Researcher: The site offers a patch of greasy helical side chains, flanked by an arginine on one side and partly polar strands on the other. How does a nanobody cover the nonpolar surface while satisfying the polar groups around it? The target is a DUF2513 domain-containing protein from Limosilactobacillus equigenerosi.

Target sequence: MKLNPDCIRDLLLRVEETTDFTTSATPSNFRPLLDKYSGNEILYHLKQCEQSGLIEIKFTAGYSFIIRDLTPAGHNFLANIRQIDNWSKIKDRAKKVGSFSLDVLKSIAVDVITKKLN

Starting nanobody: QVQLVESGGGLVQAGGSLRLSCAASGFTGEYLVEHWYRQAPGKEREWVAAIMAEFGLIHYADSVKGRFTISRDNAKNTVYLQMNSLKPEDTAVYYCNVEGDYKEGTIRNYWGQGTQVTVSA

Predicted structure:
């Protein structure tokens, strides 16, 4: 499946919105995103976020899940991509590089934010 | 407390059909995944099918694809296994299993007591 960076951003925003110290996110918390993304697309991108160290997730039998929280790295990446103008620039640069991998998105996001702070 | 009650098992000739039901009660959390398993005498328990209703995702073991259909009635908290084109090798006790987030993100697994399916040649 092709990586969809907007799916990644929407998932991370939803995790932030639905988790706290005593509250985990479950599939029902992602029901609003089914208007935009299929269930398989959501699961694929949650796995990508896990493999990149952005979320603390447990997959169950039958490919269901419970998300405990964003990781510290997940919070940092989300802070860098939250603003829509920055996100548009990050996506444009990732497209020019030819990759929407999370390693590429993370690197570009840091660069875009660092240039705005100067 | 949480109870799972299977029904619909019985004796059927090869090529016939049965519909199994699993009614769940006493859950206060979210249903994460519902499964059917089966166990033939002297064999290990075998996974058959799964449904994750929130995402509309359904999975089958290769041995039952195209013959069995899992479905769910959300209003009744009941999961079904429609079994068509039954073969003698489908003879087993069929169990439902529910993975549920019962409280505070704790995943719990619940098992029914099983229903016997016997397929005669």
């Amino acid at each position: 499946m092709k990586l969809n960076p907007d799916c990644i951003r929407d998932l991370l925003l939803r995790v932030e919105e639905t988790t706290d110290f005593t509250t985990s996110a479950t599939p029902s918390n992602f029901r609003p995103l089914l208007d935009k993304y299929s269930g398989n697309e959501i699961l694929y991108h949650l796995k990508q976020c896990e493999q990149s160290g952005l979320i603390e997730i447990k997959f169950t039998a039958g490919y269901s899940f419970i998300i405990r929280d964003l990781t510290p790295a997940g919070h940092n990446f989300l802070a860098n991509i939250r603003q829509i103008d920055n996100w548009s620039k990050i996506k444009d640069r990732a497209k020019k590089v030819g990759s929407f991998s999370l390693d590429v998105l993370k690197s570009i996001a840091v660069d875009v934010i660092t240039k705005k702070l100067n | 407390q949480v109870q799972l009650v299977e029904s619909g098992g019985g004796l059927v000739q090869a090529g016939g059909s049965l519909r199994l039901s699993c009614a769940a009660s006493g859950f206060t959390g979210e249903y994460l995944v519902e499964h059917w398993y089966r166990q033939a005498p002297g064999k290990e328990r075998e996974w058959v099918a799964a449904i994750m209703a929130e995402f509309g995702l359904i999975h089958y073991a290769d041995s039952v694809k195209g013959r069995f259909t899992i479905s769910r009635d959300n209003a009744k908290n009941t999961v079904y296994l429609q079994m068509n084109s039954l073969k003698p090798e489908d003879t087993a006790v069929y169990y439902c299993n529910v993975e549920g987030d019962y409280k505070e993100g704790t995943i719990r697994n619940y098992w029914g007591q099983g229903t016997q399916v016997t397929v005669s040649a």

Modeller: All the structures and binding outcomes here are computed, and none is measured. Numbering runs sequentially along each chain, with no antibody scheme. Edits are always to the binder, and each mutant is compared with the template, the best design so far.

Researcher: Take Y31→S in CDR1 with F55→Y in CDR2. Y31 has no steady contact, while F55 lies against the target's P27, F30, L34, G39, I42, L43 and F65.

Modeller: Predicted binding is stronger, and this mutant becomes the template. Y55 keeps much of the packing and adds a hydrogen bond to the target's P27 backbone, while S31 makes no steady contact. The new hydroxyl is a plausible cause, though the pair doesn't isolate it.

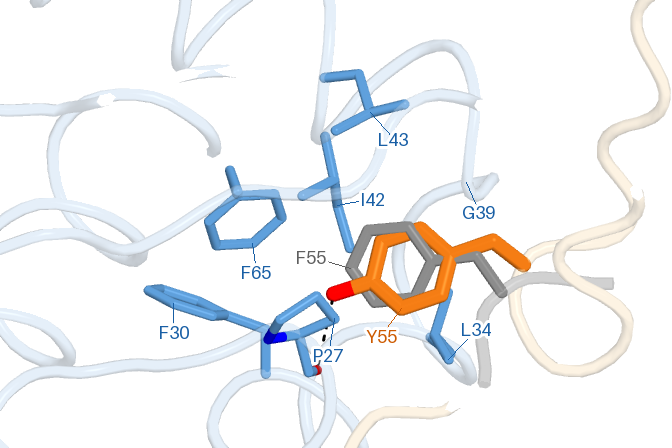
F55→Y among the target's P27, L34, I42 and L43, with the old side chain gray, the new one orange and target residues blue. Dashes in these pictures mark polar contacts in a single prediction; only those that persist from model to model count as bonds in the text.

Researcher: What about E54→L and L57→G in CDR2? E54 forms a salt bridge with the target's R31, and L57 rests on its N40 and L43.

Modeller: Predicted binding is far weaker, and no reliable pose emerges. Leucine cannot pair with arginine's charge and glycine has no side chain to pack, so either loss could matter.

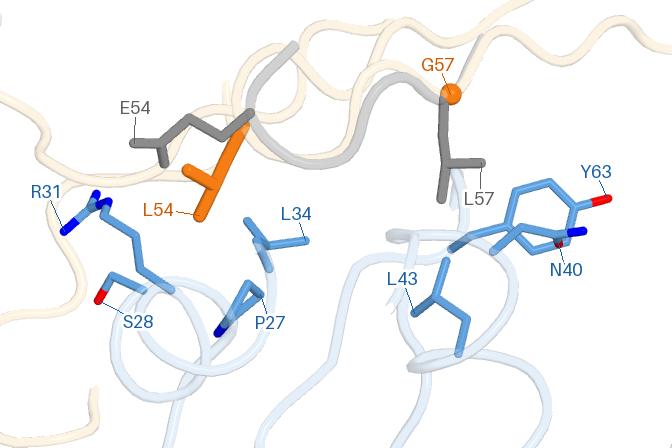
E54→L and L57→G near the target's R31, N40 and L43.

Researcher: And S31→N with H35→V in CDR1? S31 has no steady partner, and H35 touches the target's A61.

Modeller: This mutant has weaker predicted binding. Neither new residue holds a contact. Valine may be too short to reach A61, although a cost from N31 can't be excluded.

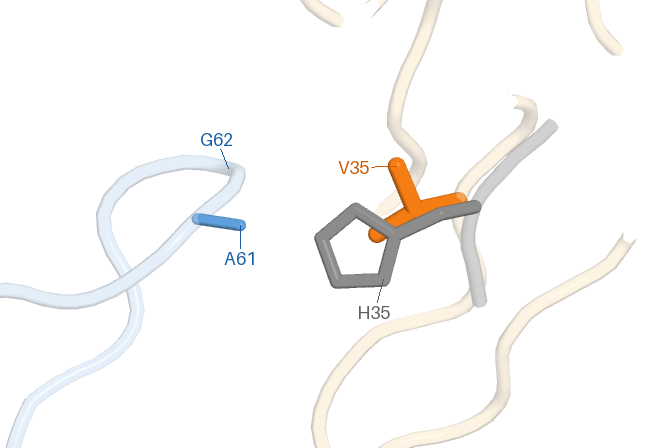
H35→V beside the target's A61 and G62.

Researcher: Suppose L57→Y comes with E99→D in CDR3. L57 covers the target's N40 and L43, and E99 hydrogen-bonds to its T60 and S64.

Modeller: Predicted binding becomes much weaker. Y57 keeps L43 but loses N40, and D99 hardly reaches either hydroxyl. Aspartate is one carbon shorter than glutamate, so reach may be part of the problem. A new backbone hydrogen bond from Y55 to the target's G39 doesn't compensate.

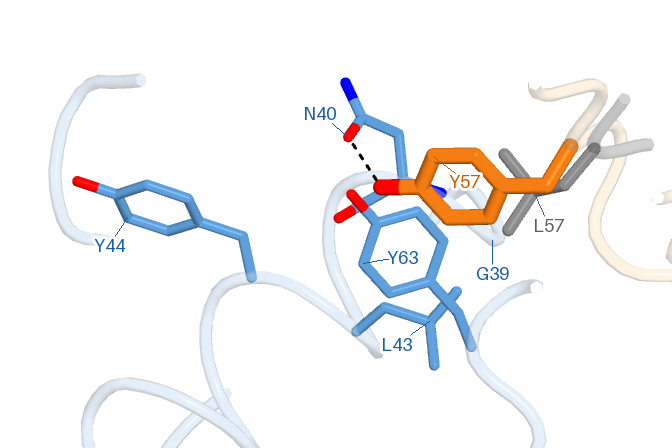
L57→Y near the target's N40, L43 and Y63.

Researcher: How about S31→N with Y55→M? S31 lacks a steady contact, whereas Y55 fills the helical patch and bonds to the target's P27 backbone.

Modeller: The prediction is for weaker binding. M55 touches only the target's P27 and I42, without the hydrogen bond, and the binder's E54 stops packing against the target's R31. A flexible chain probably fills this space less well than a ring, but N31, still without contacts, is not separated out.

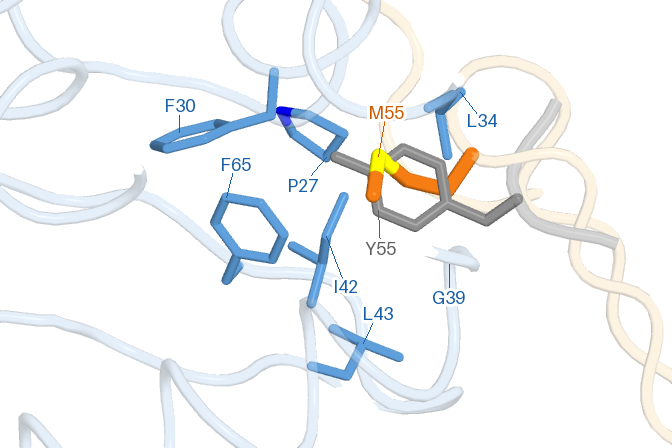
Y55→M among the target's P27, L34, I42 and L43.

Researcher: Consider V33→Y in CDR1 and I107→R in CDR3. V33 sits on the target's G62 and S64, and I107 on its I66.

Modeller: Binding is predicted to be far weaker. Y33 keeps S64 and R107 keeps I66. The binder's W47 gains contacts, but its H35, L57 and E99 lose the target's A61, N40 and T60, respectively. The larger side chains may disturb the fit along the strands.

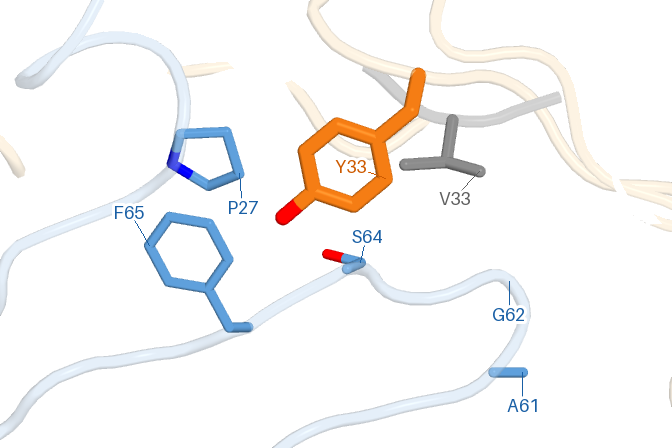
V33→Y near the target's G62, S64 and F65.

Researcher: What happens with L57→Q and Y102→F? L57 leans on the target's N40 and L43, and Y102, in CDR3, has no steady contact.

Modeller: Weaker binding is predicted. Q57 touches the same residues, F102 stays free, and E99 loses its bond to the target's T60. A polar amide may suit L43 less than leucine does, though the contacts don't settle the cause.

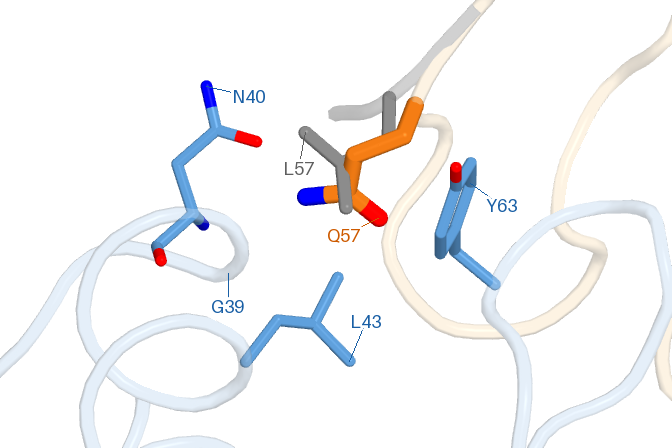
L57→Q beside the target's N40 and L43.

Researcher: And H59→T alone? This CDR2 histidine lies against the target's Y63.

Modeller: Here predicted binding is stronger, so T59 joins the template. It still touches Y63. The binder's W47 now meets the target's A61 and G62, while V33 loses its contacts and E99 its bond to T60. A smaller, branched residue may let this edge settle differently.

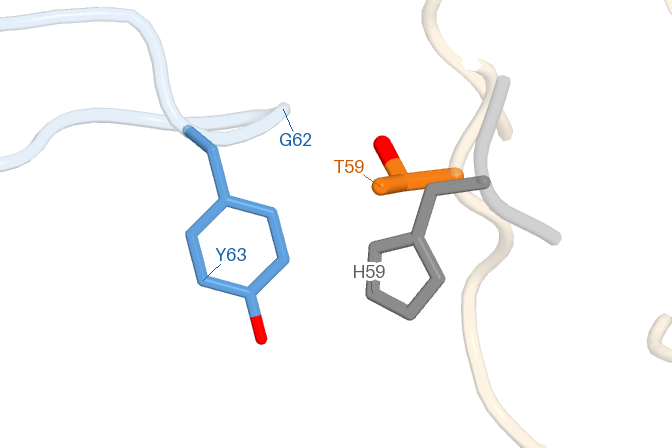
H59→T beside the target's G62 and Y63.

Researcher: Take Y55→F with K103→R. Y55 has its helical packing and its bond to the target's P27, and K103, in CDR3, has no steady partner.

Modeller: The pair gives much weaker predicted binding. F55 loses the hydrogen bond and the target's L43, and E54 no longer packs against its R31. R103 makes no steady contact, so the missing hydroxyl is the likelier cause.

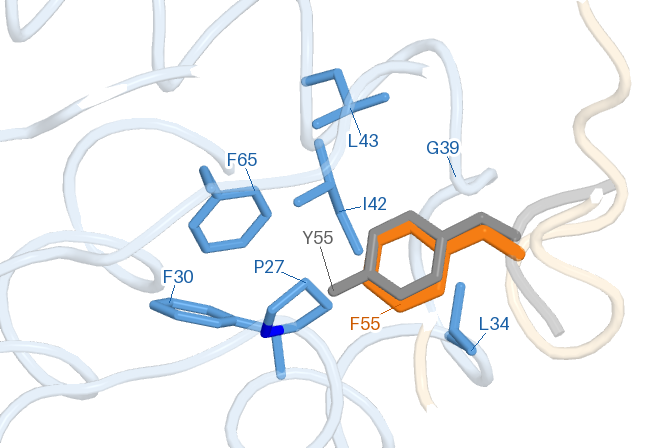
Y55→F among the target's P27, L34, G39 and L43.

Researcher: What does K103→R do by itself, given that the lysine has no steady contact?

Modeller: Predicted binding is about the same, and the template keeps K103. Arginine preserves the charge and also stays clear of the target. That points further toward position 55 in the previous mutant.

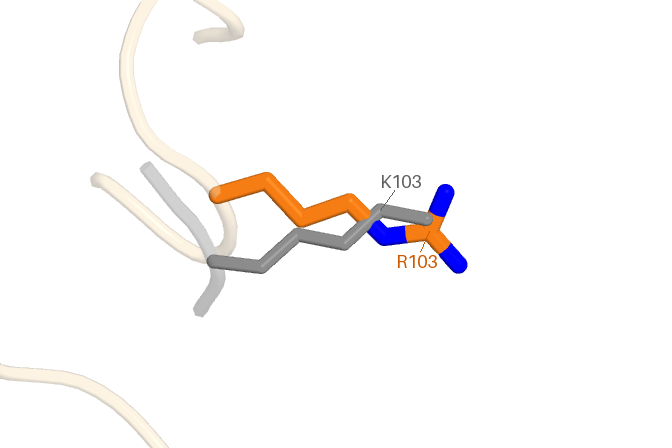
K103→R, with no target residue near enough to draw.

Researcher: How about E30→P in CDR1 with L57→P? E30 has a salt bridge to the target's R31, and L57 contacts its N40 and L43.

Modeller: Predicted binding turns far weaker, with no trustworthy placement of the nanobody. Proline restricts the backbone and removes its amide hydrogen, so either loop could be distorted. The acid and the leucine side chain are also gone.

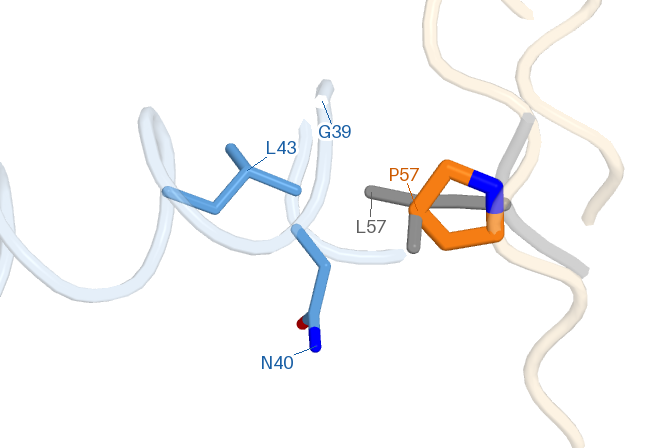
L57→P near the target's G39, N40 and L43.

Researcher: And Y55→F on its own? The tyrosine spans the helical patch and hydrogen-bonds to the target's P27.

Modeller: That leaves predicted binding weaker. F55 keeps the target's P27, L34 and G39 but loses I42, L43 and the hydrogen bond. The binder's M52 also trades P27 for S64. This isolates the hydroxyl, which probably both bonds to the backbone and helps seat the ring.

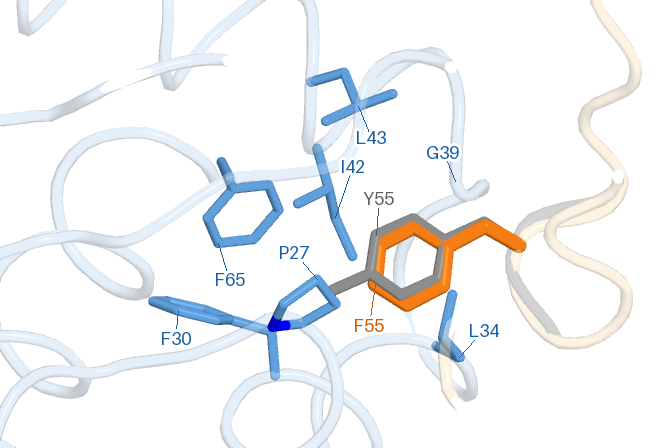
Y55→F facing the target's P27, L34, I42 and L43.

Researcher: Consider E54→W and T59→V. E54 pairs with the target's R31, and T59 touches its Y63.

Modeller: Far weaker binding is predicted, and the complex has no dependable pose. Valine resembles threonine in shape, whereas tryptophan replaces a charge with a bulky ring. I suspect position 54, but neither edit is isolated.

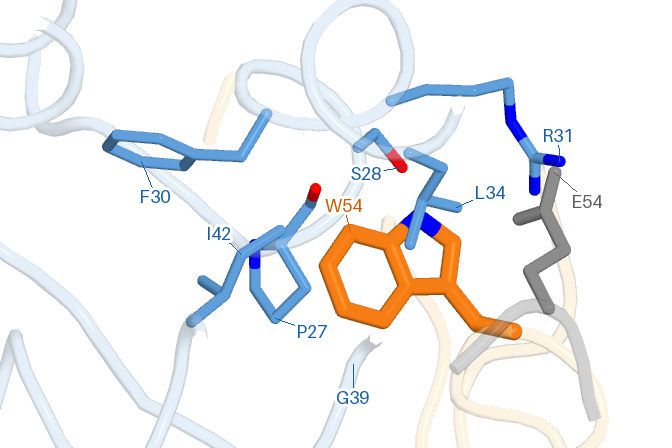
E54→W near the target's P27, S28 and R31.

Researcher: What about E99→Y? In this template, E99 hydrogen-bonds to the target's S64.

Modeller: This single edit makes predicted binding much weaker. Y99 rests on S64 without the bond. Some contacts appear elsewhere, but the binder's E30 loses its salt bridge and L32 leaves the target's S28. The spot seems to prefer a long, slender hydrogen-bond acceptor, which also fits the aspartate mutant.

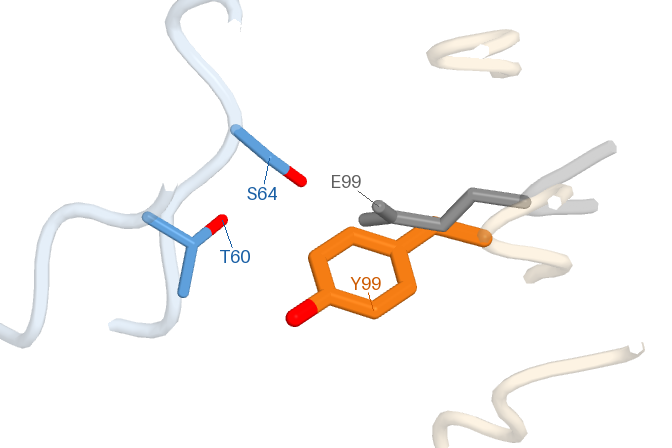
E99→Y beside the target's T60 and S64.

Researcher: And Y55→L, replacing the ring that covers the helical patch and bonds to the target's P27?

Modeller: Predicted binding comes out weaker. The pose shifts, and L55 meets the target's P27, F30, L34, I42 and F65 but not G39 or L43. Its hydrogen bond is gone, as is the binder's E30 salt bridge. Nonpolar packing alone apparently cannot replace tyrosine.

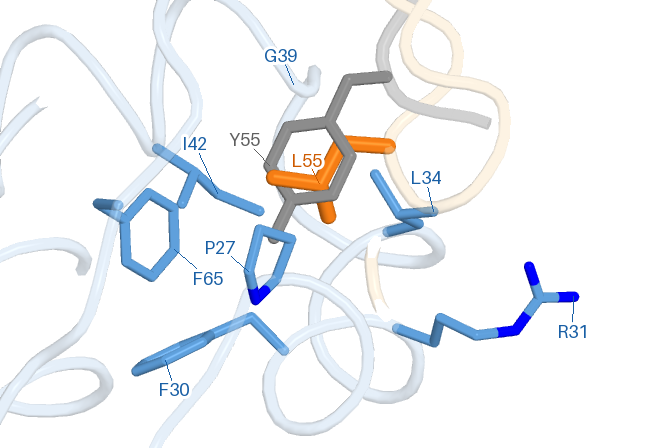
Y55→L among the target's P27, F30, L34, I42 and F65.

Researcher: Take E30→D with K103→R. E30 pairs with the target's R31, and K103 has no steady contact.

Modeller: There is essentially no change in predicted binding, so the template stays. D30 only grazes R31, and R103 remains free. This salt bridge therefore looks dispensable.

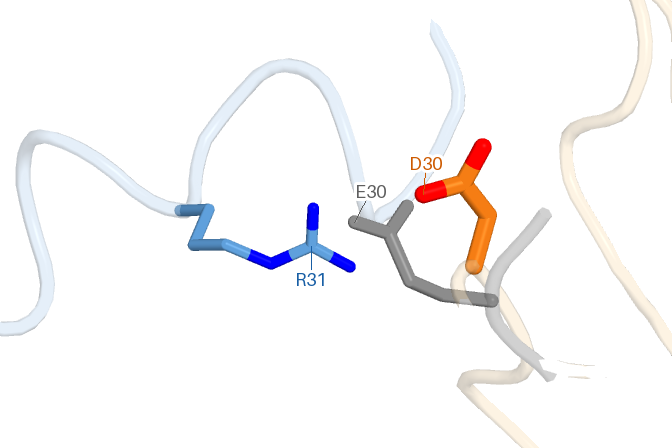
E30→D beside the target's R31.

Researcher: What if E30→D comes with A50→H in CDR2? E30 has that salt bridge, and A50 just brushes the target's G62.

Modeller: Then predicted binding is weaker. D30 does form the salt bridge, and H50 touches the target's G62 and Y63 and bonds to the G62 backbone. Those contacts don't explain the loss. Since D30 is tolerated in the previous mutant, histidine may be crowding the space or paying to shed its water.

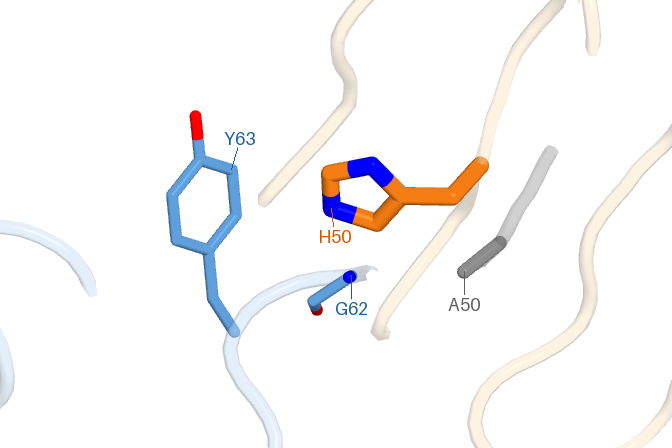
A50→H near the target's G62 and Y63.

Researcher: How about Y55→T and L57→M? Y55 bonds to the target's P27 and fills the helical patch, and L57 covers its N40 and L43.

Modeller: The outcome is far weaker predicted binding, without a credible pose. Threonine has a hydroxyl but probably lacks the length to fill the patch and reach P27. Methionine's share of the loss is unknown.

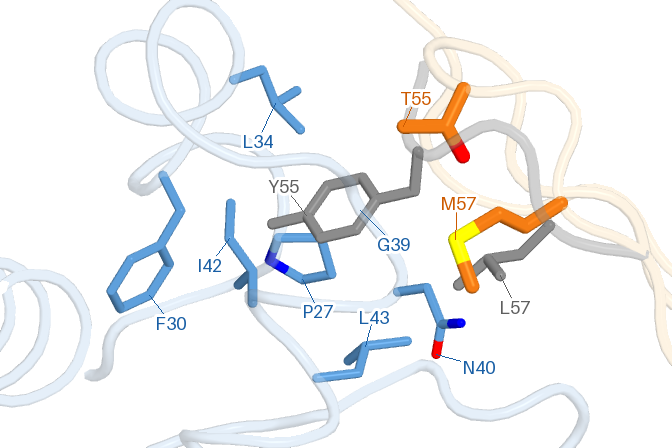
Y55→T and L57→M, laid onto the template's pose, near the target's P27, L34, N40 and L43.

Researcher: And L32→S in CDR1 with T59→I? L32 touches the target's S28, and T59 its Y63.

Modeller: Predicted binding is stronger, and this mutant becomes the template. S32 has no steady contact, while I59 keeps Y63. The pose shifts: the binder's V33 regains the target's S64, H35 moves from A61 to hydrogen-bond with the G62 backbone, and W47 loses its contacts. Isoleucine may cover Y63 better, or serine may give CDR1 room to settle. The pair doesn't distinguish these.

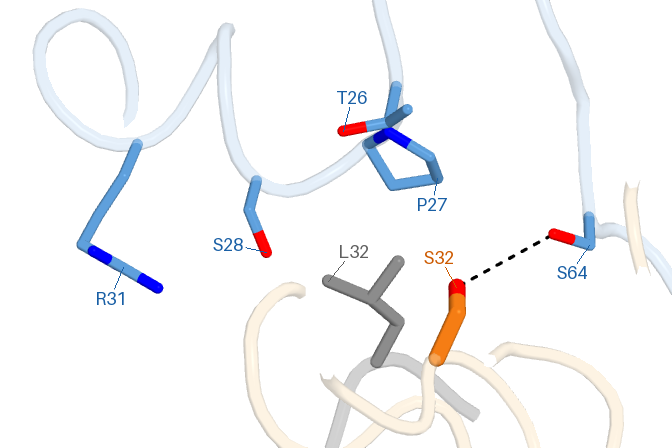
L32→S near the target's P27, S28 and R31.

Researcher: Which design is best overall?

Modeller: That last mutant, carrying Y31→S, L32→S, F55→Y and H59→I. Its predicted binding is far stronger than the starting design's, and the modelled interface is confident.

Final sequence: QVQLVESGGGLVQAGGSLRLSCAASGFTGESSVEHWYRQAPGKEREWVAAIMAEYGLIIYADSVKGRFTISRDNAKNTVYLQMNSLKPEDTAVYYCNVEGDYKEGTIRNYWGQGTQVTVSA

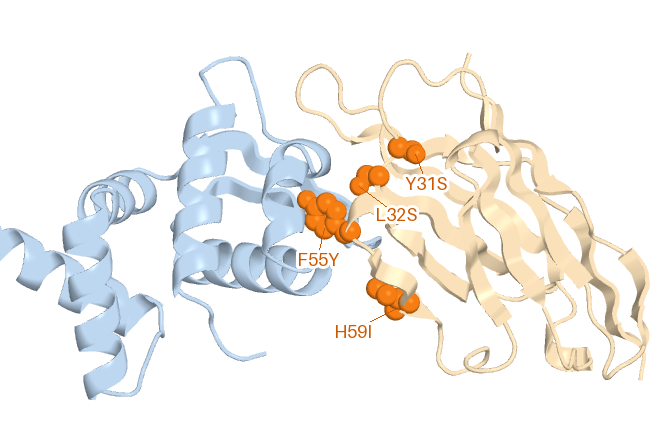
The whole final complex, with the target pale blue, the binder pale orange and side chains that differ from the start as orange spheres.

Researcher: So what does this target want from a binder?

Modeller: The predictions favor tyrosine at binder position 55, with its ring in the helical patch and a hydrogen bond to the target's P27 backbone. Phenylalanine and leucine each give weaker predicted binding there. They also favor keeping E54 opposite the target's R31 and L57 over its N40 and L43, although both are only ever changed alongside other edits.

Along the strands, they favor E99 reaching the target's T60 and S64, and a branched residue at 59, threonine or isoleucine, against its Y63. The binder's V33, H35, A50 and I107 are best kept, and Y102 joins the final interface by bonding to S64. Positions 30 and 103 tolerate the like-charged swaps tried.

The predictions argue against tyrosine at 99 and, less directly, against extra bulk at 33 or 50, losing the acid at 54, and glycine or proline at 57.